# A minibinder on the surface of a nucleotidyltransferase

The surface covered by the binder consisted of loops and adjoining helices, where exposed prolines and leucines lay beside an acidic patch. It belonged to a nucleotidyltransferase from Gammaproteobacteria, and the 88-residue minibinder met it with a long helix, neighbouring strands and a loop.

Target sequence: MTLPETSPQADQFGLPAHAIGCLKALFEKYPEIEKVTLYGSRAKGNYRHNSDIDLMLTAPTLSWRRFNNLELEIDDLLLPWKVDLALQHQVENQDLLEHVERVGVRVL

Starting binder: HLSEEEERRLREREMWEEYMRWLEAWRRIFEILREHGIDLDKLRSLGGSEIEYYPDDVLMRRRYRYGDRVITLEVEMDRDGNAIIRIR

Predicted structure:
Amino acid sequence: MTLPETSPQADQFGLPAHAIGCLKALFEKYPEIEKVTLYGSRAKGNYRHNSDIDLMLTAPTLSWRRFNNLELEIDDLLLPWKVDLALQHQVENQDLLEHVERVGVRVL
Amino acid sequence: HLSEEEERRLREREMWEEYMRWLEAWRRIFEILREHGIDLDKLRSLGGSEIEYYPDDVLMRRRYRYGDRVITLEVEMDRDGNAIIRIR
Repeated sequence: MTLPETSPQADQFGLPAHAIGCLKALFEKYPEIEKVTLYGSRAKGNYRHNSDIDLMLTAPTLSWRRFNNLELEIDDLLLPWKVDLALQHQVENQDLLEHVERVGVRVL
Repeated sequence: HLSEEEERRLREREMWEEYMRWLEAWRRIFEILREHGIDLDKLRSLGGSEIEYYPDDVLMRRRYRYGDRVITLEVEMDRDGNAIIRIR
């Protein structure tokens, strides 16, 4: 991964644009992923410096093995923030689904 | 003293510089492994990266399989940006 050379600039969700770009590039390798939605404090704008990156994947055909591989690839990005992936079709918490629908920000 | 815009730009610069320090710390660890004869192409991540937040520093831990061994890499970054690297 080539380190970014650009000067600091306004970034979405309190994250460097390079970090967001790395995540998006990974997700694009998985055609099973129909949509990726950022939610939680970073979507609401009330995040703290060390807040998690909460992402909901809309990927009903993504196998558990490919999901696990995606998590390993995210780990290999070596981001200094925890990335929390949720598969939308496996979420049983309706309050969470409604939160994502209301405040989520599509990133892919 | 600073306007809201100037404070935002300062926070963004600090975030960027911290991110770059993390990337450089990890690059240094992998260079050390390579210098000690580890073929980086044979490292296999075991997943489950750990990030631990302490009042004065942040610890990030990664585990890899290398043949029959498990290699544990840690970077501990203090609030001044100094990194302590541990390879076990």

All structures and changes in binding described here were computed, not measured. Each design was built on and compared with the best one so far, called the reference, which changed only when a design outranked it.

## 1. p.Pro55Gly

Against the starting binder, p.Pro55Gly was predicted to bind more strongly. Neither residue at this loop position touched the target steadily, and binder Arg62 lost its salt bridge to target Asp75, so the contacts did not explain the gain. Glycine may have relaxed the loop. This design became the reference.

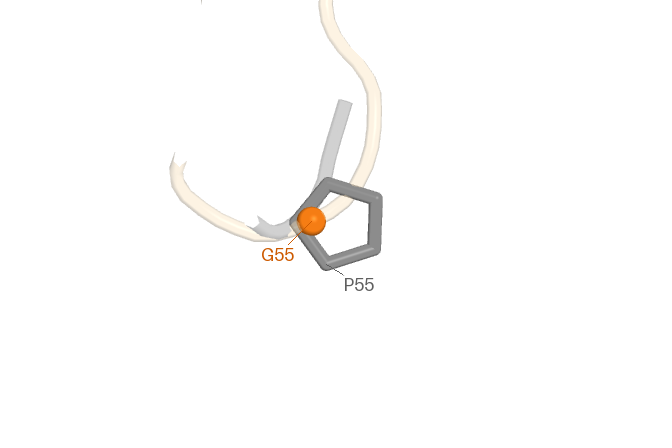
The p.Pro55Gly site, with the old side chain gray and the new orange; target residues, blue in close-ups, were too distant to draw. Each close-up shows one of several predicted models, with close polar atoms joined by dashes; the text follows the consensus of the predictions, so the two can differ.

## 2. p.Tyr19His/p.Leu23Met

The predicted effect of p.Tyr19His/p.Leu23Met was a large reduction in binding. In the reference helix, Tyr19 lay against target Pro16, His18, Ala19, Pro80 and Trp81 and hydrogen-bonded to His18, while binder Leu23 met target Leu3 and Pro4. The variant could not be placed reliably, and neither replacement could be blamed alone.

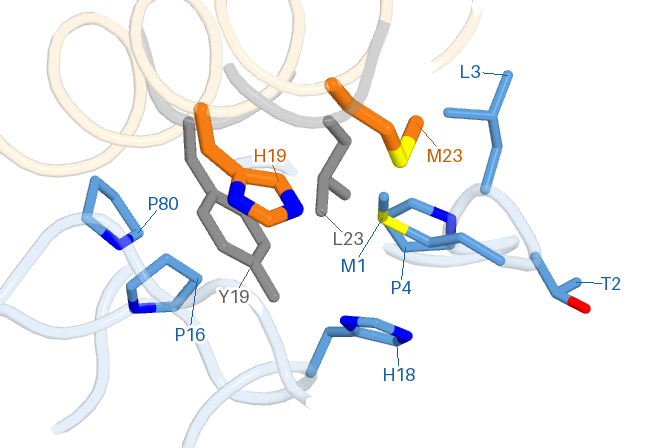
The p.Tyr19His/p.Leu23Met variant laid onto the reference pose, near target Leu3, Pro4, Pro16, His18 and Pro80.

## 3. p.Tyr53Gly

Modelled binding worsened with p.Tyr53Gly. Tyr53, in the binder's first strand, had rested on target Asn50 and hydrogen-bonded to its backbone. Glycine kept neither contact, and binder Ile51 parted from target Lys82, suggesting that the ring helped seat this strand.

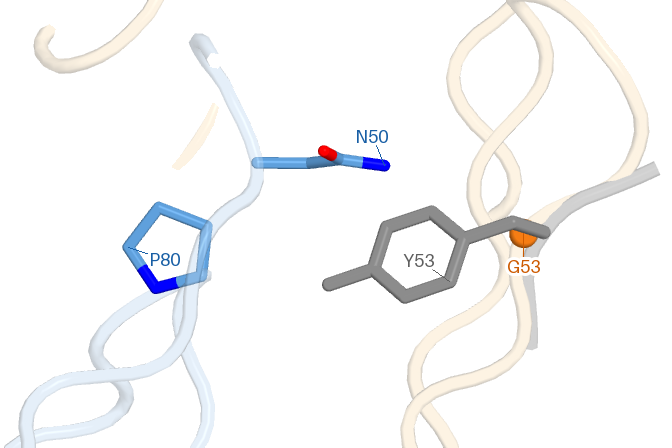
The p.Tyr53Gly replacement beside target Asn50 and Pro80.

## 4. p.Ile51Ala

The binder was altered by p.Ile51Ala, and its predicted grip loosened greatly. From the first strand, isoleucine had reached target Pro80, Trp81 and Lys82. Alanine gave no dependable arrangement, probably because a methyl group was too small to fill this space.

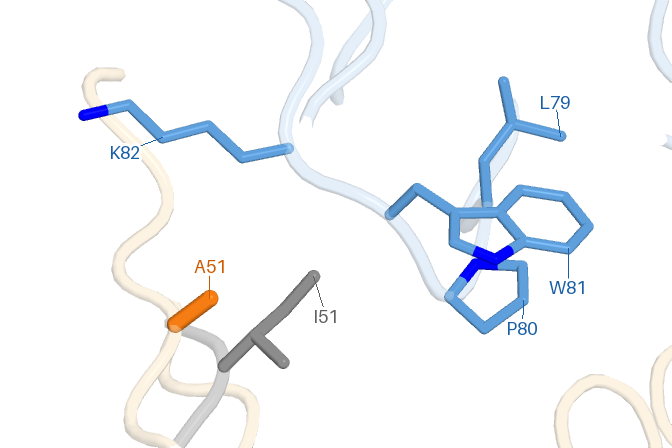
The p.Ile51Ala replacement facing target Leu79, Pro80, Trp81 and Lys82.

## 5. p.Ser49Tyr

Compared with the reference, p.Ser49Tyr was computed to be far weaker. The loop serine had only grazed target Asp75, yet tyrosine left the binding mode uncertain. A bulky, rigid ring may not have fitted there.

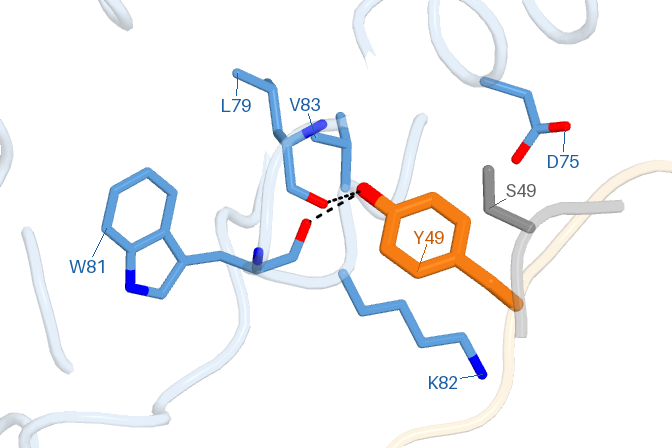
The p.Ser49Tyr replacement near target Asp75, Leu79, Trp81 and Lys82.

## 6. p.Glu24Lys

The modelled effect of p.Glu24Lys was a reduction in binding. The helical glutamate had brushed target Leu3, whereas lysine found no lasting partner. The binder shifted: its Tyr19 lost the hydrogen bond to target His18, and its Met15 and Trp16 left target Ala10 and Pro16, respectively. The charge reversal thus appeared to act indirectly.

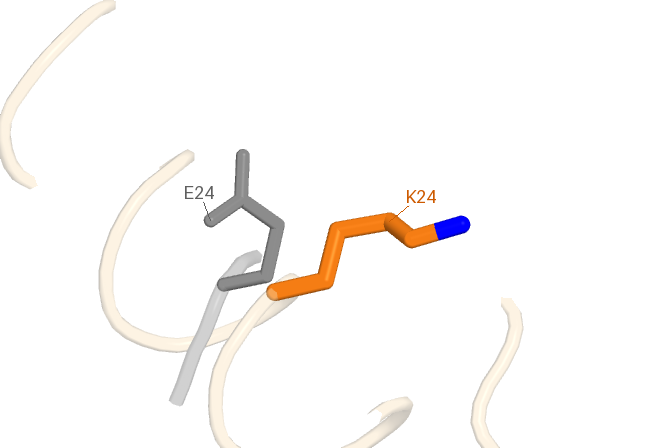
The p.Glu24Lys site, with the old binder laid onto the new pose and no target residue near enough to draw.

## 7. p.Trp16Asn

Predicted binding held about level with p.Trp16Asn. The helical tryptophan had covered target Pro4, Thr6, Ser7, Pro8 and Pro16, while asparagine merely skimmed Pro16. That broad contact seemed to contribute little net benefit. The reference kept tryptophan.

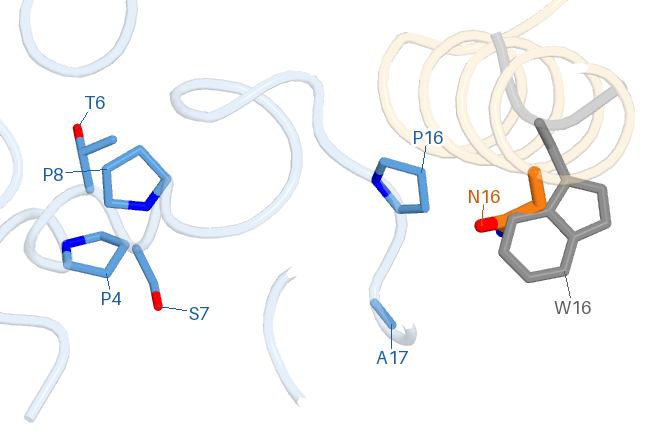
The p.Trp16Asn replacement beside target Pro4, Thr6, Ser7, Pro8 and Pro16.

## 8. p.Trp16His

The binder received p.Trp16His, which sharply loosened its computed grip. No reliable complex emerged to show what became of tryptophan's packing on the target prolines. Since asparagine had been tolerated, losing the large ring could not explain this result.

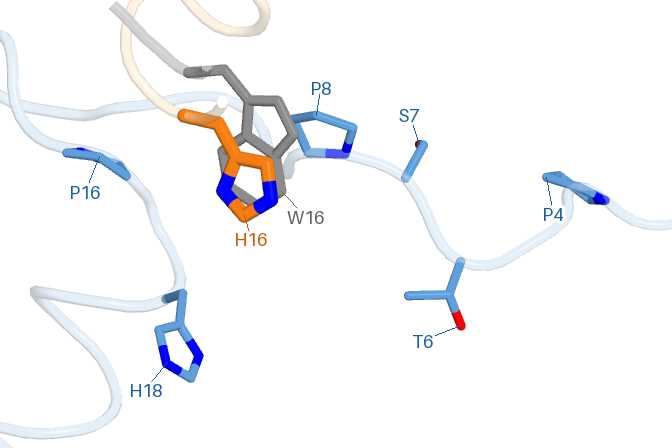
The p.Trp16His replacement near target Pro4, Pro8, Pro16 and His18.

## 9. p.Glu24Arg

Against the reference, p.Glu24Arg was predicted to be far weaker. Its placement was unresolved, and glutamate's faint contact with target Leu3 offered no explanation. Both lysine and arginine had now fared poorly, suggesting that this position disfavored positive charge or benefited from the acid.

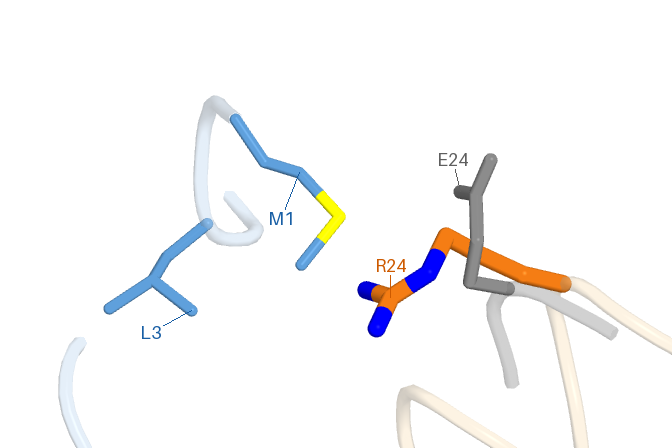
The p.Glu24Arg replacement with target Met1 and Leu3.

## 10. p.Met15Asp

The computed effect of p.Met15Asp was a large loss of binding. Methionine had extended from the helix onto target Ala10, Leu15 and Pro16, while aspartate yielded no trustworthy complex. Burying a short, charged side chain against this nonpolar patch was probably costly.

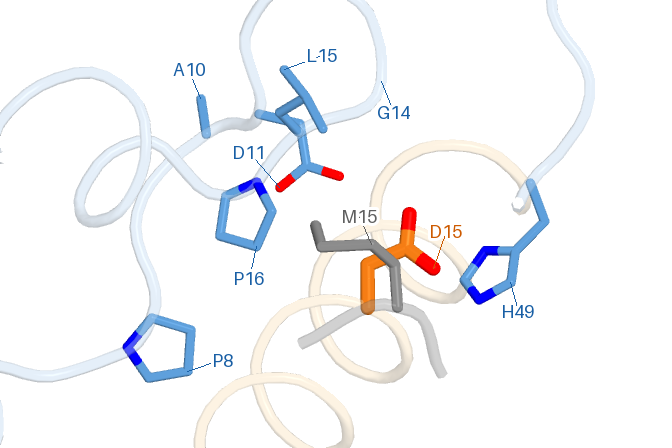
The p.Met15Asp replacement among target Ala10, Asp11, Leu15, Pro16 and His49.

## 11. p.Tyr19Arg

Predicted binding worsened greatly with p.Tyr19Arg, and the binder's position became uncertain. Flexible, charged arginine presumably could not reproduce the way tyrosine nestled among target Pro16, Pro80 and Trp81 while hydrogen-bonding to His18.

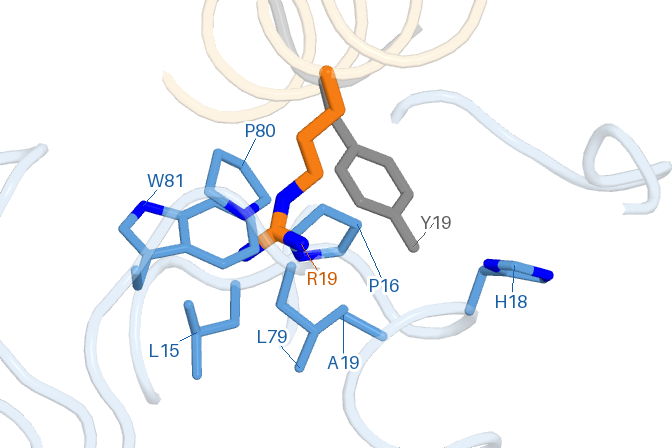
The p.Tyr19Arg variant laid onto the reference pose, with target Pro16, His18, Pro80 and Trp81.

## 12. p.Leu23Tyr

The binder was altered by p.Leu23Tyr, and its modelled hold became much looser. Leucine had made nonpolar contact with target Leu3 and Pro4, whereas the tyrosine variant could not be positioned with confidence. Its hydroxyl may have been hard to accommodate.

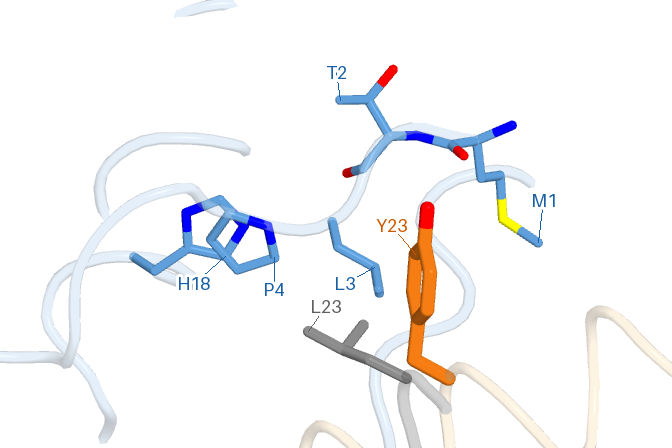
The p.Leu23Tyr replacement near target Leu3, Pro4 and His18.

## 13. p.Ser49Arg

Relative to the reference, p.Ser49Arg was expected to bind far more weakly. Although serine had lain beside target Asp75, arginine produced no well-defined complex. As with tyrosine, crowding was plausible; a nearby acid did not guarantee a useful salt bridge.

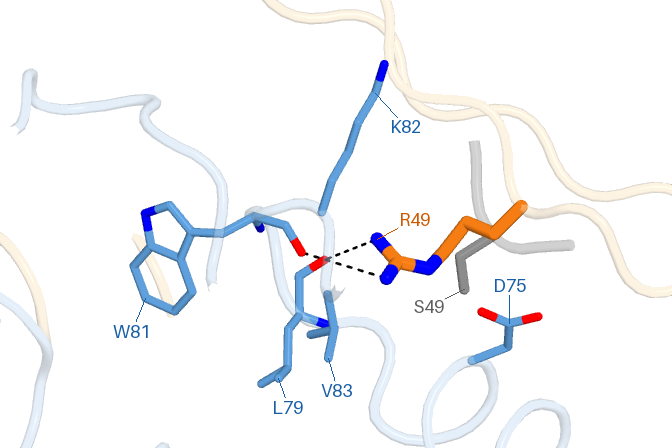
The p.Ser49Arg replacement beside target Asp75, Leu79, Trp81 and Lys82.

## 14. p.Tyr19Arg/p.Leu23Met

The effect of p.Tyr19Arg/p.Leu23Met was a large reduction in predicted binding. The original residues had spanned a surface from target Leu3 to Trp81, and no credible arrangement replaced theirs. Binder Arg19 alone had been enough for such a loss, leaving methionine's role unknown.

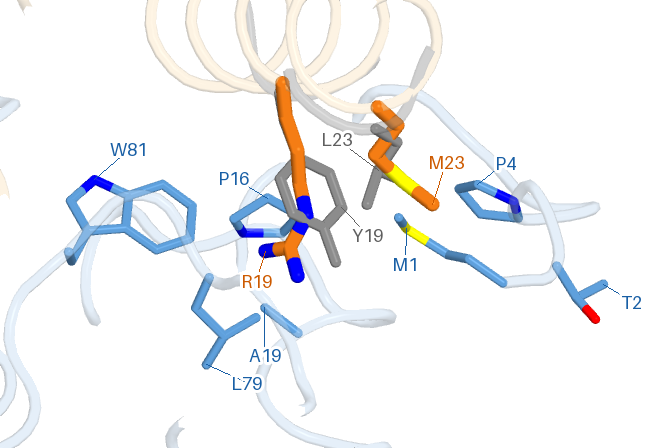
The p.Tyr19Arg/p.Leu23Met variant laid onto the reference pose, near target Pro4, Pro16, Ala19 and Trp81.

## 15. p.Leu23Phe/p.Ser49Gln

Computed binding held roughly steady with p.Leu23Phe/p.Ser49Gln. Phenylalanine met target His18 in place of Leu3 and Pro4. Glutamine leaned on target Asp75, which lost its hydrogen bond to the backbone of binder Gly48. Gains and losses may have cancelled, and neither replacement was carried forward.

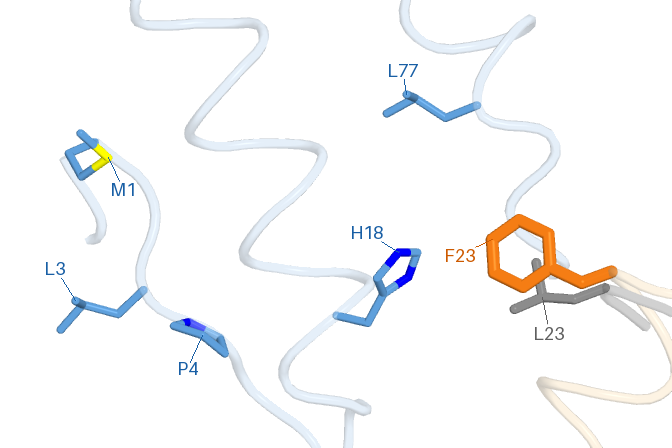
The p.Leu23Phe replacement with target Leu3, Pro4, His18 and Leu77.

## 16. p.Arg62Met

Altering the binder by p.Arg62Met greatly loosened its predicted grip. From the second strand, arginine had hydrogen-bonded to the backbone of target Asp75 and lain against Leu78. Methionine gave no reliable placement, probably because it offered nonpolar bulk without the hydrogen-bond donor or charge.

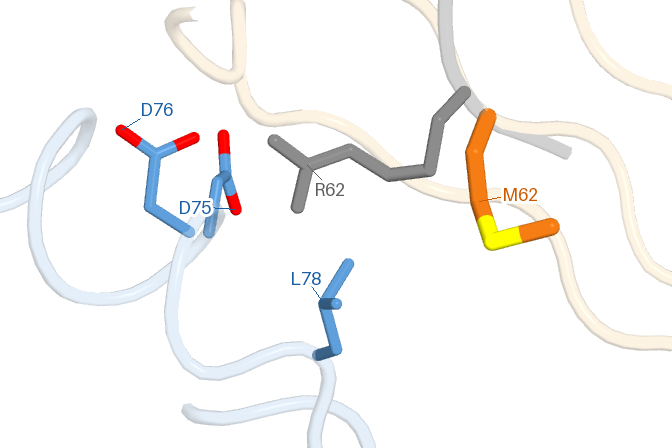
The p.Arg62Met variant laid onto the reference pose, beside target Asp75, Asp76 and Leu78.

## 17. p.Arg27Met

Against the reference, p.Arg27Met was modelled as weaker. The helical arginine had lightly touched target Met1 and Leu3. Methionine settled onto Leu3, but binder Met15 lost target Ala10, so closer local packing apparently did not pay for changes elsewhere.

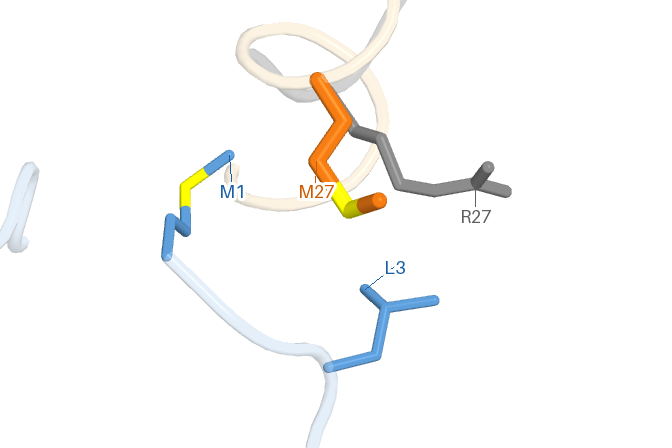
The p.Arg27Met replacement near target Met1 and Leu3.

## 18. p.Gly48Arg

The predicted effect of p.Gly48Arg was a large improvement in binding. The loop glycine had made a backbone hydrogen bond to target Asp75. Arginine formed a salt bridge with target Glu71, while binder Ser49 took over the bond to Asp75. Binder Trp22 and Tyr53 gained hydrogen bonds to the target backbone at Leu78 and Lys82, respectively, although binder Ile51 left target Trp81. Charge pairing probably anchored the loop on the acidic helix. This design became the reference.

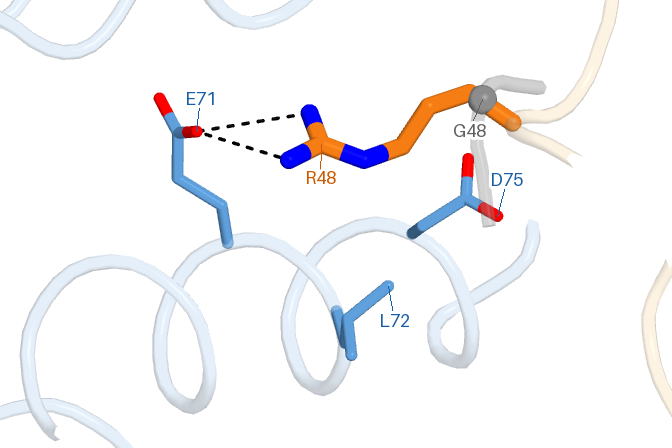
The p.Gly48Arg replacement facing target Glu71, Leu72 and Asp75.

## 19. p.Glu18Trp/p.Ser45Lys

Modelled binding improved with p.Glu18Trp/p.Ser45Lys. Where the helical glutamate had scarcely reached target His49, tryptophan covered His49 and Pro80. The loop serine had lacked a steady partner, but lysine formed salt bridges with target Asp75 and Asp76. Some packing on target Ala10, Leu15 and Pro16 was lost, and binder Glu12 approached the like-charged target Asp11. Either the ring or the added charge could have driven the gain, and both were kept.

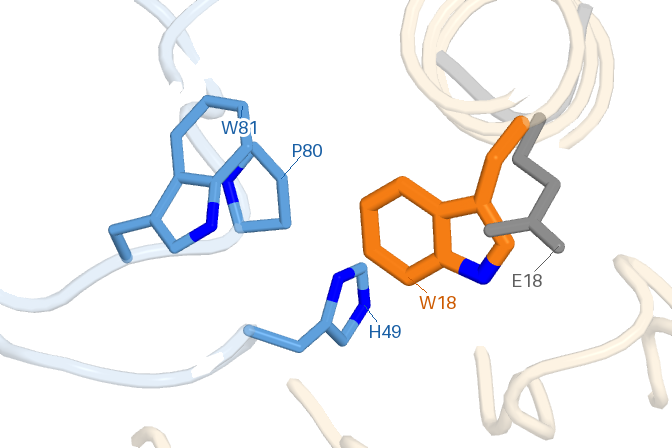
The p.Glu18Trp replacement beside target His49, Pro80 and Trp81.

## What the predictions favored

The best design combined p.Glu18Trp/p.Ser45Lys/p.Gly48Arg/p.Pro55Gly. Its interface was modelled with confidence, and its predicted binding far exceeded that of the start.

Final binder: HLSEEEERRLREREMWEWYMRWLEAWRRIFEILREHGIDLDKLRKLGRSEIEYYGDDVLMRRRYRYGDRVITLEVEMDRDGNAIIRIR

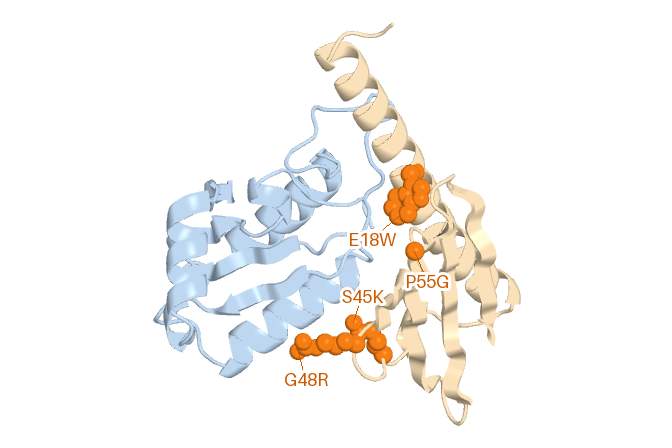
The whole final complex, with the target pale blue, the binder pale orange and side chains differing from the start as orange spheres.

Over the target's loops, the predictions favored nonpolar and aromatic binder residues: Met15 on target Pro16, Tyr19 between target His18 and Pro80, Ile51 on target Lys82, and Tyr53 on target Asn50. Binder Trp22 and Trp26 met target Pro80 and Leu78 but were never varied. Opposite target Glu71, Asp75 and Asp76, the predictions favored long, positive side chains, notably binder Arg48 and Arg62. Binder Lys45 and Trp18 were supported only as a pair, and glycine was preferred to proline at binder position 55.

The predictions disfavored shrinking binder Ile51 or Tyr53, introducing aspartate at position 15 or arginine at 19, and exchanging arginine for methionine at 27 or 62. Tyrosine at 23 or 49 and histidine at 16 also fared poorly. Positive charge had to be precisely placed: it improved predicted binding at binder position 48 but reduced it at 24 and at the adjacent position 49.